# How a Nanobody Fits a Loop-Rich Surface on a CmcI Family Methyltransferase

The surface that the binder covers is built mostly from loops, with helices and a strand contributing at its edges. It belongs to a bacterial CmcI family methyltransferase, and the sequence shown may be one domain of the protein. The binder is a nanobody of 126 residues, which reaches the surface with its three variable loops, CDR1, CDR2 and CDR3. Structures and binding effects alike come from a structure prediction model, not from laboratory tests.

Target sequence: MSLFQKLRLFRYNYIKNRNLTDIAISNGCDKWGAHFYTPHYESHFESLRNEKIILLEIGIGGYSNINYGGASLRMWKEFFKKGKIYGIDIYDKSKLDEKRIKTFQGSQVDNYFLEKVLKTSGCPDIIIDDGSHINEHIIESFKLLFPKLKNGGIYVVEDVQTSYWPDYGGDSENLDNPDTAINFFKSLVHSLNYQELLIEEYQPTYYDQNIISIQFYHNLIFIYKGSNDEPSNMVINNRILNK

Starting binder sequence: EVQLQASGGGLVQAGGSLRLSCAASGRTFNLIRMAWFRQAPGKEREFVTAIGRSGKPLSYTDSVKGRFTISRDNAKNTVYLEMNSLKPEDTAVYYCATTDDPIGPGKVEEEYFNYWGQGTQVTVSS

The predicted pose of the binder on its target:
Amino acid sequence: MSLFQKLRLFRYNYIKNRNLTDIAISNGCDKWGAHFYTPHYESHFESLRNEKIILLEIGIGGYSNINYGGASLRMWKEFFKKGKIYGIDIYDKSKLDEKRIKTFQGSQVDNYFLEKVLKTSGCPDIIIDDGSHINEHIIESFKLLFPKLKNGGIYVVEDVQTSYWPDYGGDSENLDNPDTAINFFKSLVHSLNYQELLIEEYQPTYYDQNIISIQFYHNLIFIYKGSNDEPSNMVINNRILNK
Amino acid sequence: EVQLQASGGGLVQAGGSLRLSCAASGRTFNLIRMAWFRQAPGKEREFVTAIGRSGKPLSYTDSVKGRFTISRDNAKNTVYLEMNSLKPEDTAVYYCATTDDPIGPGKVEEEYFNYWGQGTQVTVSS
Repeated sequence: MSLFQKLRLFRYNYIKNRNLTDIAISNGCDKWGAHFYTPHYESHFESLRNEKIILLEIGIGGYSNINYGGASLRMWKEFFKKGKIYGIDIYDKSKLDEKRIKTFQGSQVDNYFLEKVLKTSGCPDIIIDDGSHINEHIIESFKLLFPKLKNGGIYVVEDVQTSYWPDYGGDSENLDNPDTAINFFKSLVHSLNYQELLIEEYQPTYYDQNIISIQFYHNLIFIYKGSNDEPSNMVINNRILNK
Repeated sequence: EVQLQASGGGLVQAGGSLRLSCAASGRTFNLIRMAWFRQAPGKEREFVTAIGRSGKPLSYTDSVKGRFTISRDNAKNTVYLEMNSLKPEDTAVYYCATTDDPIGPGKVEEEYFNYWGQGTQVTVSS
């Protein structure tokens, strides 16, 4: 192989396998620069990069300007080379549709609308809430969409700073306010460990049975869906405890 | 599109009280902050107070602190301004405003509000 052919192959492999931060920059996506999300996303999504995944993102950007937005959808299309990327927004963004990107106009908390979207997209592997950032919408969208996420799928909540901002229904004075998105997701930590609860005749919730990990980063939450059915751990200090 | 209808203005003597209302209609789903502004004759429009979606007042301009109270009923998409101990310098057209654009905390400048009501006149006689 000539030096020229080696250099061409190197450039091809670099472009084809660019990290998500570089893809975000080249697409003008604010998930890097204005925020610092792309390293976390890459850590969680790299194993899916070459798979035929379905990604649904709430929030397309550009707000009421029909000609603006879609930077994150194009970033995802480039990162997931075999992926199908779906976006929803309360504004009509259909002019942003392209090969492997389809947009829908509707509310992130309208179950009828969301069911219609999912009939077109199929069951998502990844759902990202980059929508209104209003606390009650974040919670309701999770309740509507997490059950419809593919088993083994990943649900992501962006811009959790609004859990502390009264404008968005958040609270900085009572950090335990149960109406905030951050506290709703914090409360799901107990679902991870429900097998350890000492409660007679306990009935596991849907989230107890279907959440297998939660990762909190600065303003970003990842929730993994899977069968949470491993039995209670009866081992302490490398010894099995007698019942 | 969002439409705002302000009401409750009128003529009142100094020391009196009024309660203003502003009802939002149309695409109200993403409204995050509601505010009152006022414009006295010959002056620029000024911020009075704002309230977040939580129902917590965000701030009051200094000249109305302790006299005015903002409140919000999200089920009715309505914001209220209770004005007590009114002074002649409170005489103005009072405008309600709101936004569905993302904003950071403490942003109360007019350019951060993209929907405006027609206003209601408050006149305080000495």

Numbering runs sequentially along each chain as shown, not by an antibody scheme.

In the starting model, the target's Pro166, Asp167 and Tyr168 lie at the center of the contacts. Binder Arg33 (CDR1) forms a salt bridge with Asp167, while Ile32 packs against Ile134 and Tyr168. In CDR2, Arg53 pairs with Glu136 and Lys56 with Glu173, and the backbones of Arg53 and Ser54 hydrogen-bond to the target's backbone. In CDR3, Asp100 hydrogen-bonds to Tyr91, Pro102 rests on Tyr63, and Pro105 sits against Trp165.

Each step below changes the best design so far, called the parent.

## 1. I32Y

The first substitution, I32Y in CDR1, is predicted to weaken binding greatly, so the parent stays as it is. Ile32 packs between the target's Ile134 and Tyr168. With tyrosine there, the model no longer places the binder with confidence. A likely reason is size: the aromatic ring is bulkier than the compact aliphatic side chain that fitted between these two residues.

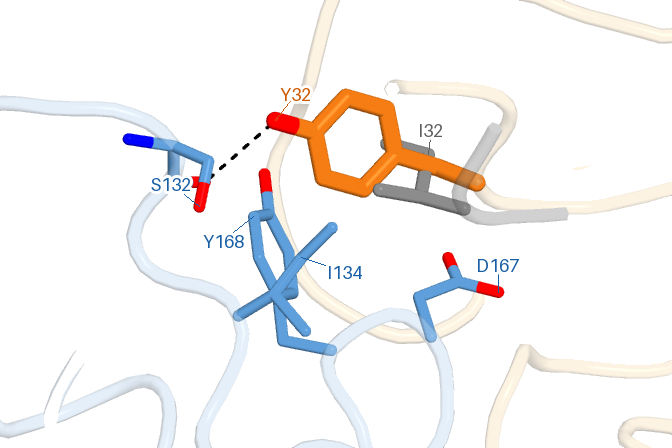
Close-up of I32Y, with the old side chain in gray, the new one in orange and target residues Ser132, Ile134, Asp167 and Tyr168 in blue. The close-ups each come from a single predicted structure, whose polar contacts are dashed; the description keeps to bonds found in a majority of the models.

## 2. R27W, S54V and G104P

This step combines R27W in CDR1, S54V in CDR2 and G104P in CDR3. Together they are predicted to impair binding, and the parent is retained. In the parent, Arg27 lies against Tyr91, Ser54 bonds through its backbone to Pro166 and also touches Gly169, and Gly104 only grazes Trp165. None of these contacts can be read reliably in the variant. The three changes arrive together, so the loss cannot be assigned to one of them.

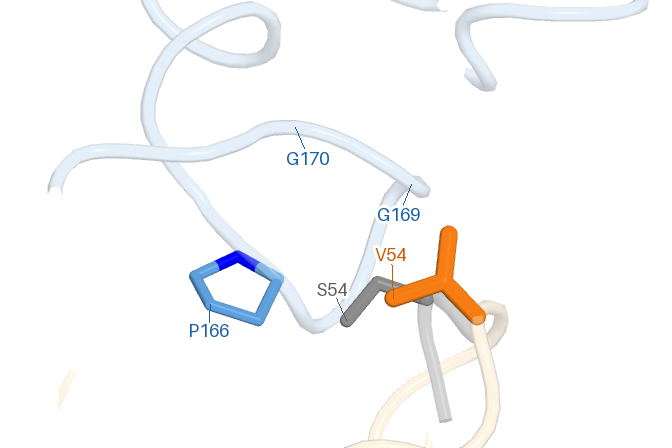
Close-up of S54V with target residues Pro166, Gly169 and Gly170.

## 3. I103R

With I103R in CDR3, computed binding goes up, and the variant becomes the parent. Ile103 had touched the target only through its backbone, hydrogen-bonded to Tyr168. Arg103 has no lasting contact of its own, but other residues gain some: Phe29 now packs on Ile90 and Gln108, and the backbone of Gly106 hydrogen-bonds to Asp167. Perhaps a charged side chain simply suits this position better than a greasy one that packs on nothing, though the contacts do not prove it.

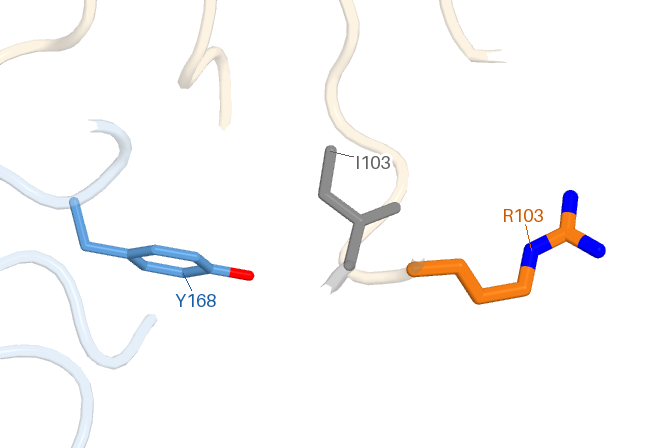
Close-up of I103R with target residue Tyr168.

## 4. F29Y, R53D and P105K

F29Y, R53D and P105K, one in each CDR, are tested together and predicted to destabilize the complex severely. They are not carried forward. Phe29 had packed on Ile90, Gln108, Ser132 and His137, Arg53 had paired with Glu136, and Pro105 had rested on Trp165. The variant has no trustworthy placement. R53D is a plausible contributor, since it puts a negative charge where a positive one had faced Glu136, but nothing here isolates it from its companions.

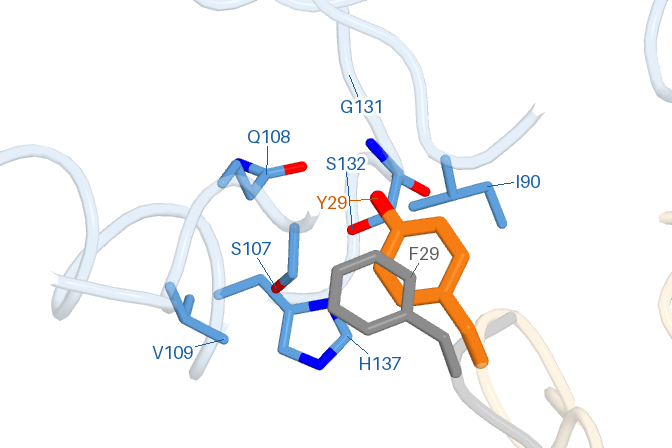
Close-up of F29Y, laid onto the earlier design's pose, with target residues including Ile90, Ser132 and His137.

## 5. K56R

Predicted affinity falls sharply with K56R in CDR2, and the parent is unchanged. Lys56 formed a salt bridge with Glu173 in the starting model but only brushes it in the current parent. Arginine keeps the positive charge, yet the model loses confidence in the whole arrangement. Charge alone therefore cannot account for the result, and the contacts offer no clear explanation.

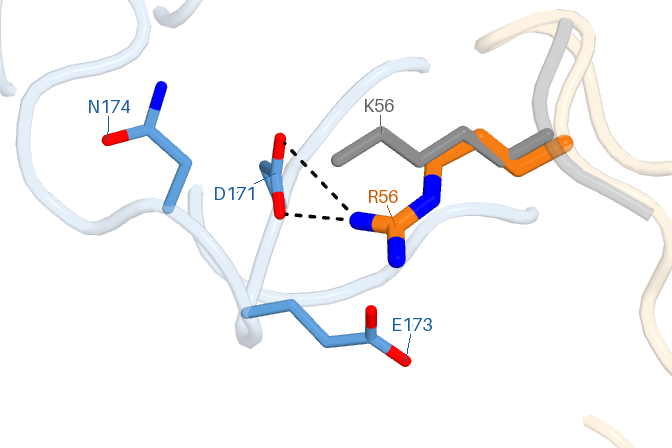
Close-up of K56R with target residues Asp171, Glu173 and Asn174.

## 6. S54A

S54A, a CDR2 substitution that removes little more than a hydroxyl group, is predicted to weaken binding. The parent stands. Ser54 had shared a backbone hydrogen bond with Pro166 and packed on both Pro166 and Gly169. Ala54 keeps only the contact with Gly169, and Pro102, over in CDR3, lets go of Tyr63. The loss suggests that the small polar group of serine matters here.

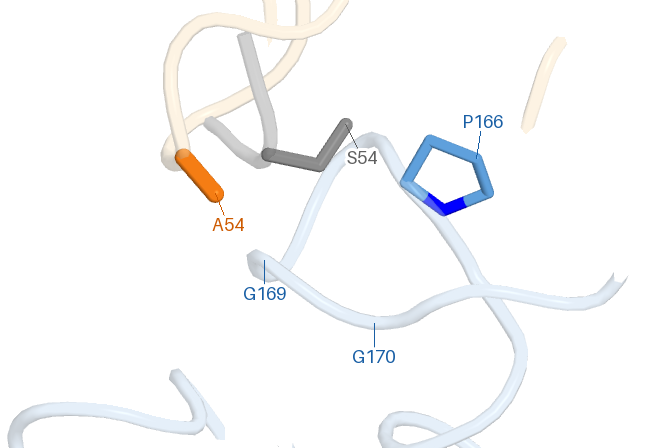
Close-up of S54A with target residues Pro166, Gly169 and Gly170.

## 7. G106F

G106F, in CDR3, is predicted to destabilize the complex by a large margin and is set aside. Gly106 hydrogen-bonds to Asp167 through its backbone, a contact that needs no side chain. With phenylalanine, no dependable interface emerges. The likely problem is bulk, because a large ring now has to fit where there was only a hydrogen atom.

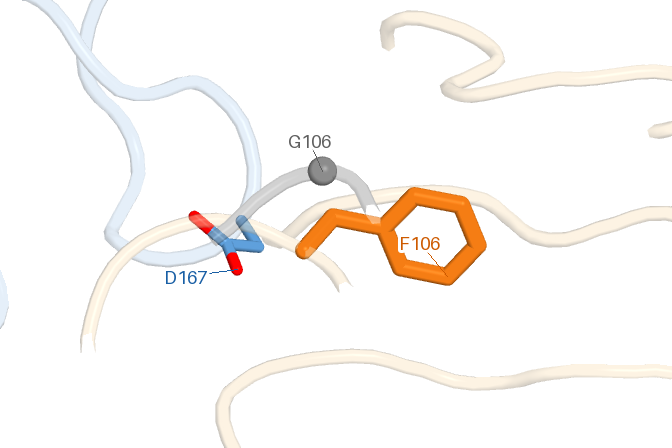
Close-up of G106F with target residue Asp167.

## 8. K56R, P105N and G106Y

Here K56R returns alongside two CDR3 substitutions, P105N and G106Y. The trio is predicted to impair binding greatly, leaving the parent in place. The parent's packing of Pro105 on Trp165 and the bond from Gly106 to Asp167 are no longer reliably modelled. K56R was already harmful alone, and G106Y again puts a large ring at a glycine position. The separate effect of P105N remains unknown.

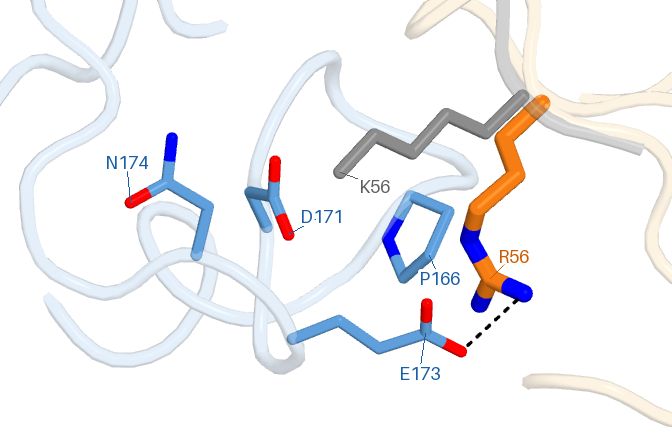
Close-up of K56R with target residues Pro166, Asp171, Glu173 and Asn174.

## 9. R33D

Computed binding goes down steeply with R33D in CDR1, and the parent is kept. Arg33 both packs on Asp167 and forms a salt bridge with it. Aspartate would set one negative charge against another, so repulsion is the probable cause. The model finds no convincing placement for this variant.

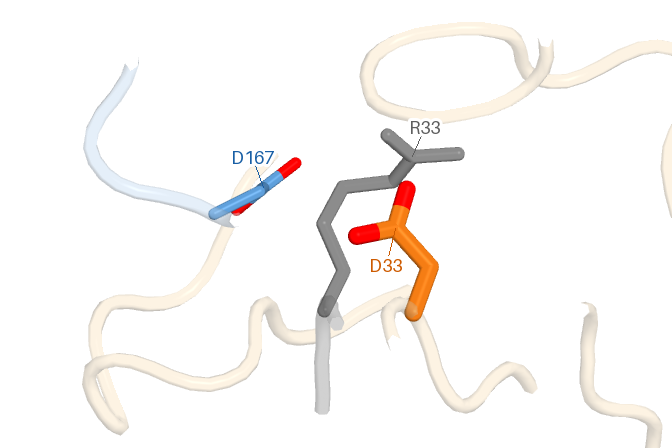
Close-up of R33D with target residue Asp167.

## 10. S54I

S54I, in CDR2, is predicted to weaken binding, and the parent does not change. Ser54's backbone bond to Pro166 and its packing on Pro166 and Gly169 cannot be confirmed once isoleucine takes its place. As with alanine at this position, the hydroxyl is gone, and extra greasy bulk does not make up for it in the prediction.

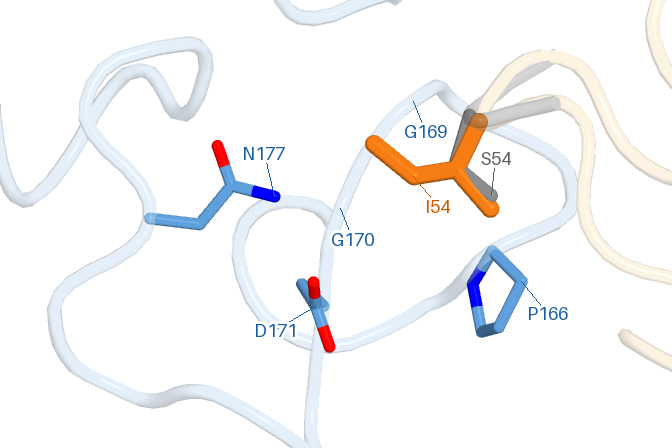
Close-up of S54I with target residues including Pro166, Gly169 and Gly170.

## 11. N30S, R33Q and G104R

N30S and R33Q in CDR1 join G104R in CDR3. Predicted affinity drops heavily, and the substitutions are dropped with it. Asn30 makes only light contact around Ile90 and Ser132, and Gly104 has no lasting contact, whereas Arg33 holds its salt bridge to Asp167. Glutamine is polar but uncharged and cannot keep that bridge, which may contribute. The shares of the other two cannot be separated.

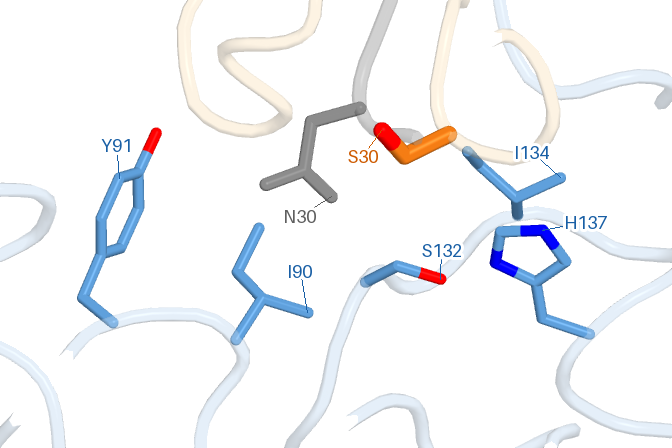
Close-up of N30S with target residues including Ile90, Tyr91, Ser132 and Ile134.

## 12. G52T

G52T in CDR2 is predicted to destabilize the complex strongly, so the parent remains. Gly52 only skims Pro166 and Asp167, and at first sight has little to lose. Its lack of a side chain may be the point: threonine adds bulk close to the target, and the modelled interface is no longer secure.

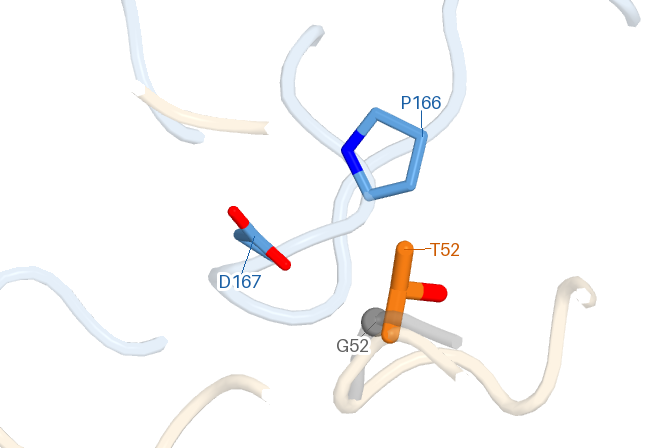
Close-up of G52T with target residues Pro166 and Asp167.

## 13. D101E

D101E, in CDR3, is predicted to strengthen binding and gives a new parent. Asp101 had no steady partner. Glu101 packs on Tyr63 and hydrogen-bonds to Ser64, probably because the same negative charge now sits on a longer side chain. Elsewhere, the backbones of Phe29 and Gly104 gain hydrogen bonds to His137 and Tyr168, while Phe29 gives up Gln108.

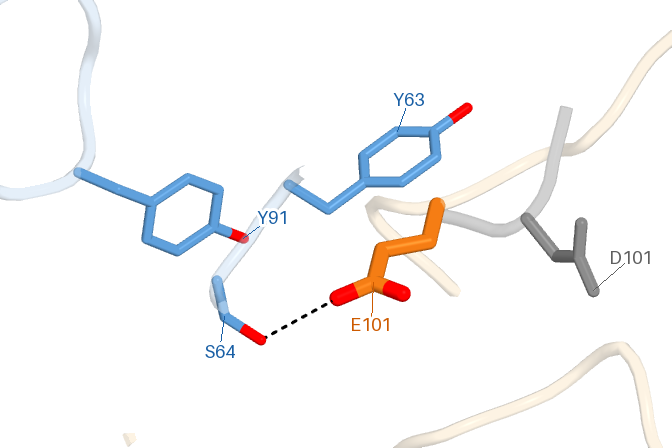
Close-up of D101E with target residues Tyr63, Ser64 and Tyr91.

## 14. F29S

Replacing a large aromatic residue in CDR1 with a small polar one, F29S is predicted to improve binding, and it is carried forward. Phe29 had packed on Ile90, Ser107 and His137. Ser29 gives up that packing but keeps the backbone hydrogen bond to His137 and adds one from its side chain. The gain suggests that polarity can serve this spot better than aromatic bulk.

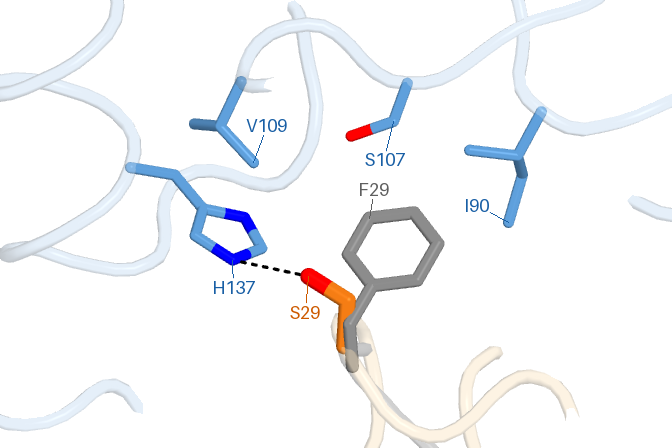
Close-up of F29S with target residues Ile90, Ser107, Val109 and His137.

## 15. R53H, P102Y and Y115F

R53H in CDR2 is combined with P102Y and Y115F in CDR3. The set is predicted to stabilize the complex, and all three are kept. His53 loses the salt bridge to Glu136 but retains its packing on Ile134 and Tyr168 and its backbone bonds. Tyr102 packs on His133, Trp165 and Tyr168 and hydrogen-bonds to Gln161, while Phe115 grazes Tyr91 much as Tyr115 did. Tyr102's new contacts make it a likely contributor, but the three effects are not isolated. Ser29 and Glu101 each lose a side-chain hydrogen bond, so the gain has a cost.

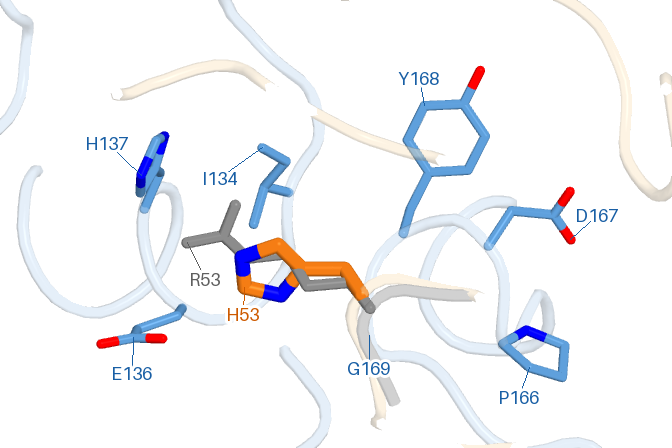
Close-up of R53H with target residues including Ile134, Glu136, Asp167 and Tyr168.

## The final design

The design from step 15 is the overall best, with a large predicted improvement over the start. It carries F29S, R53H, D101E, P102Y, I103R and Y115F.

Final binder sequence: EVQLQASGGGLVQAGGSLRLSCAASGRTSNLIRMAWFRQAPGKEREFVTAIGHSGKPLSYTDSVKGRFTISRDNAKNTVYLEMNSLKPEDTAVYYCATTDEYRGPGKVEEEYFNFWGQGTQVTVSS

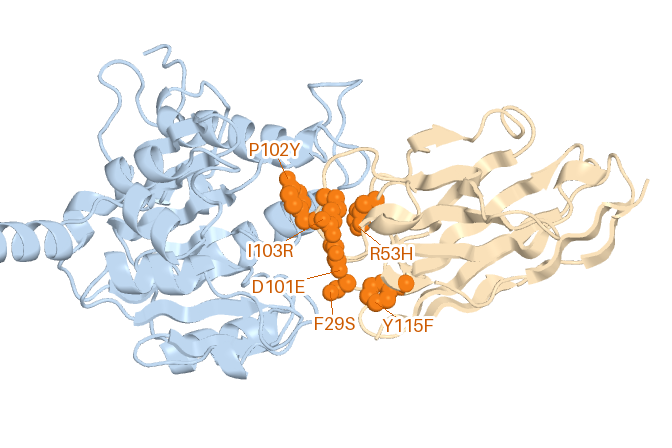
The whole final complex, with the target in pale blue, the binder in pale orange and the side chains that differ from the start as orange spheres.

## What this target wants from a binder

The predictions favor a positive charge at position 33, facing Asp167: aspartate fails there alone, and glutamine fails in company. Position 32 favors compact, greasy isoleucine against Ile134 and Tyr168, not tyrosine. Position 54 favors serine, since alanine and isoleucine each weaken binding alone. Lysine is preferred to arginine at position 56, for reasons the contacts leave open.

Glycine is best left at positions 52 and 106, where bulkier residues are predicted to be costly. Serine suits position 29, glutamate position 101 and arginine position 103. Tyrosine at 102 and histidine at 53 look favorable, but only as part of a combination. Aspartate at 53 is best avoided, with similar caution, as is replacing Pro105 beside Trp165, because those changes were never tested alone.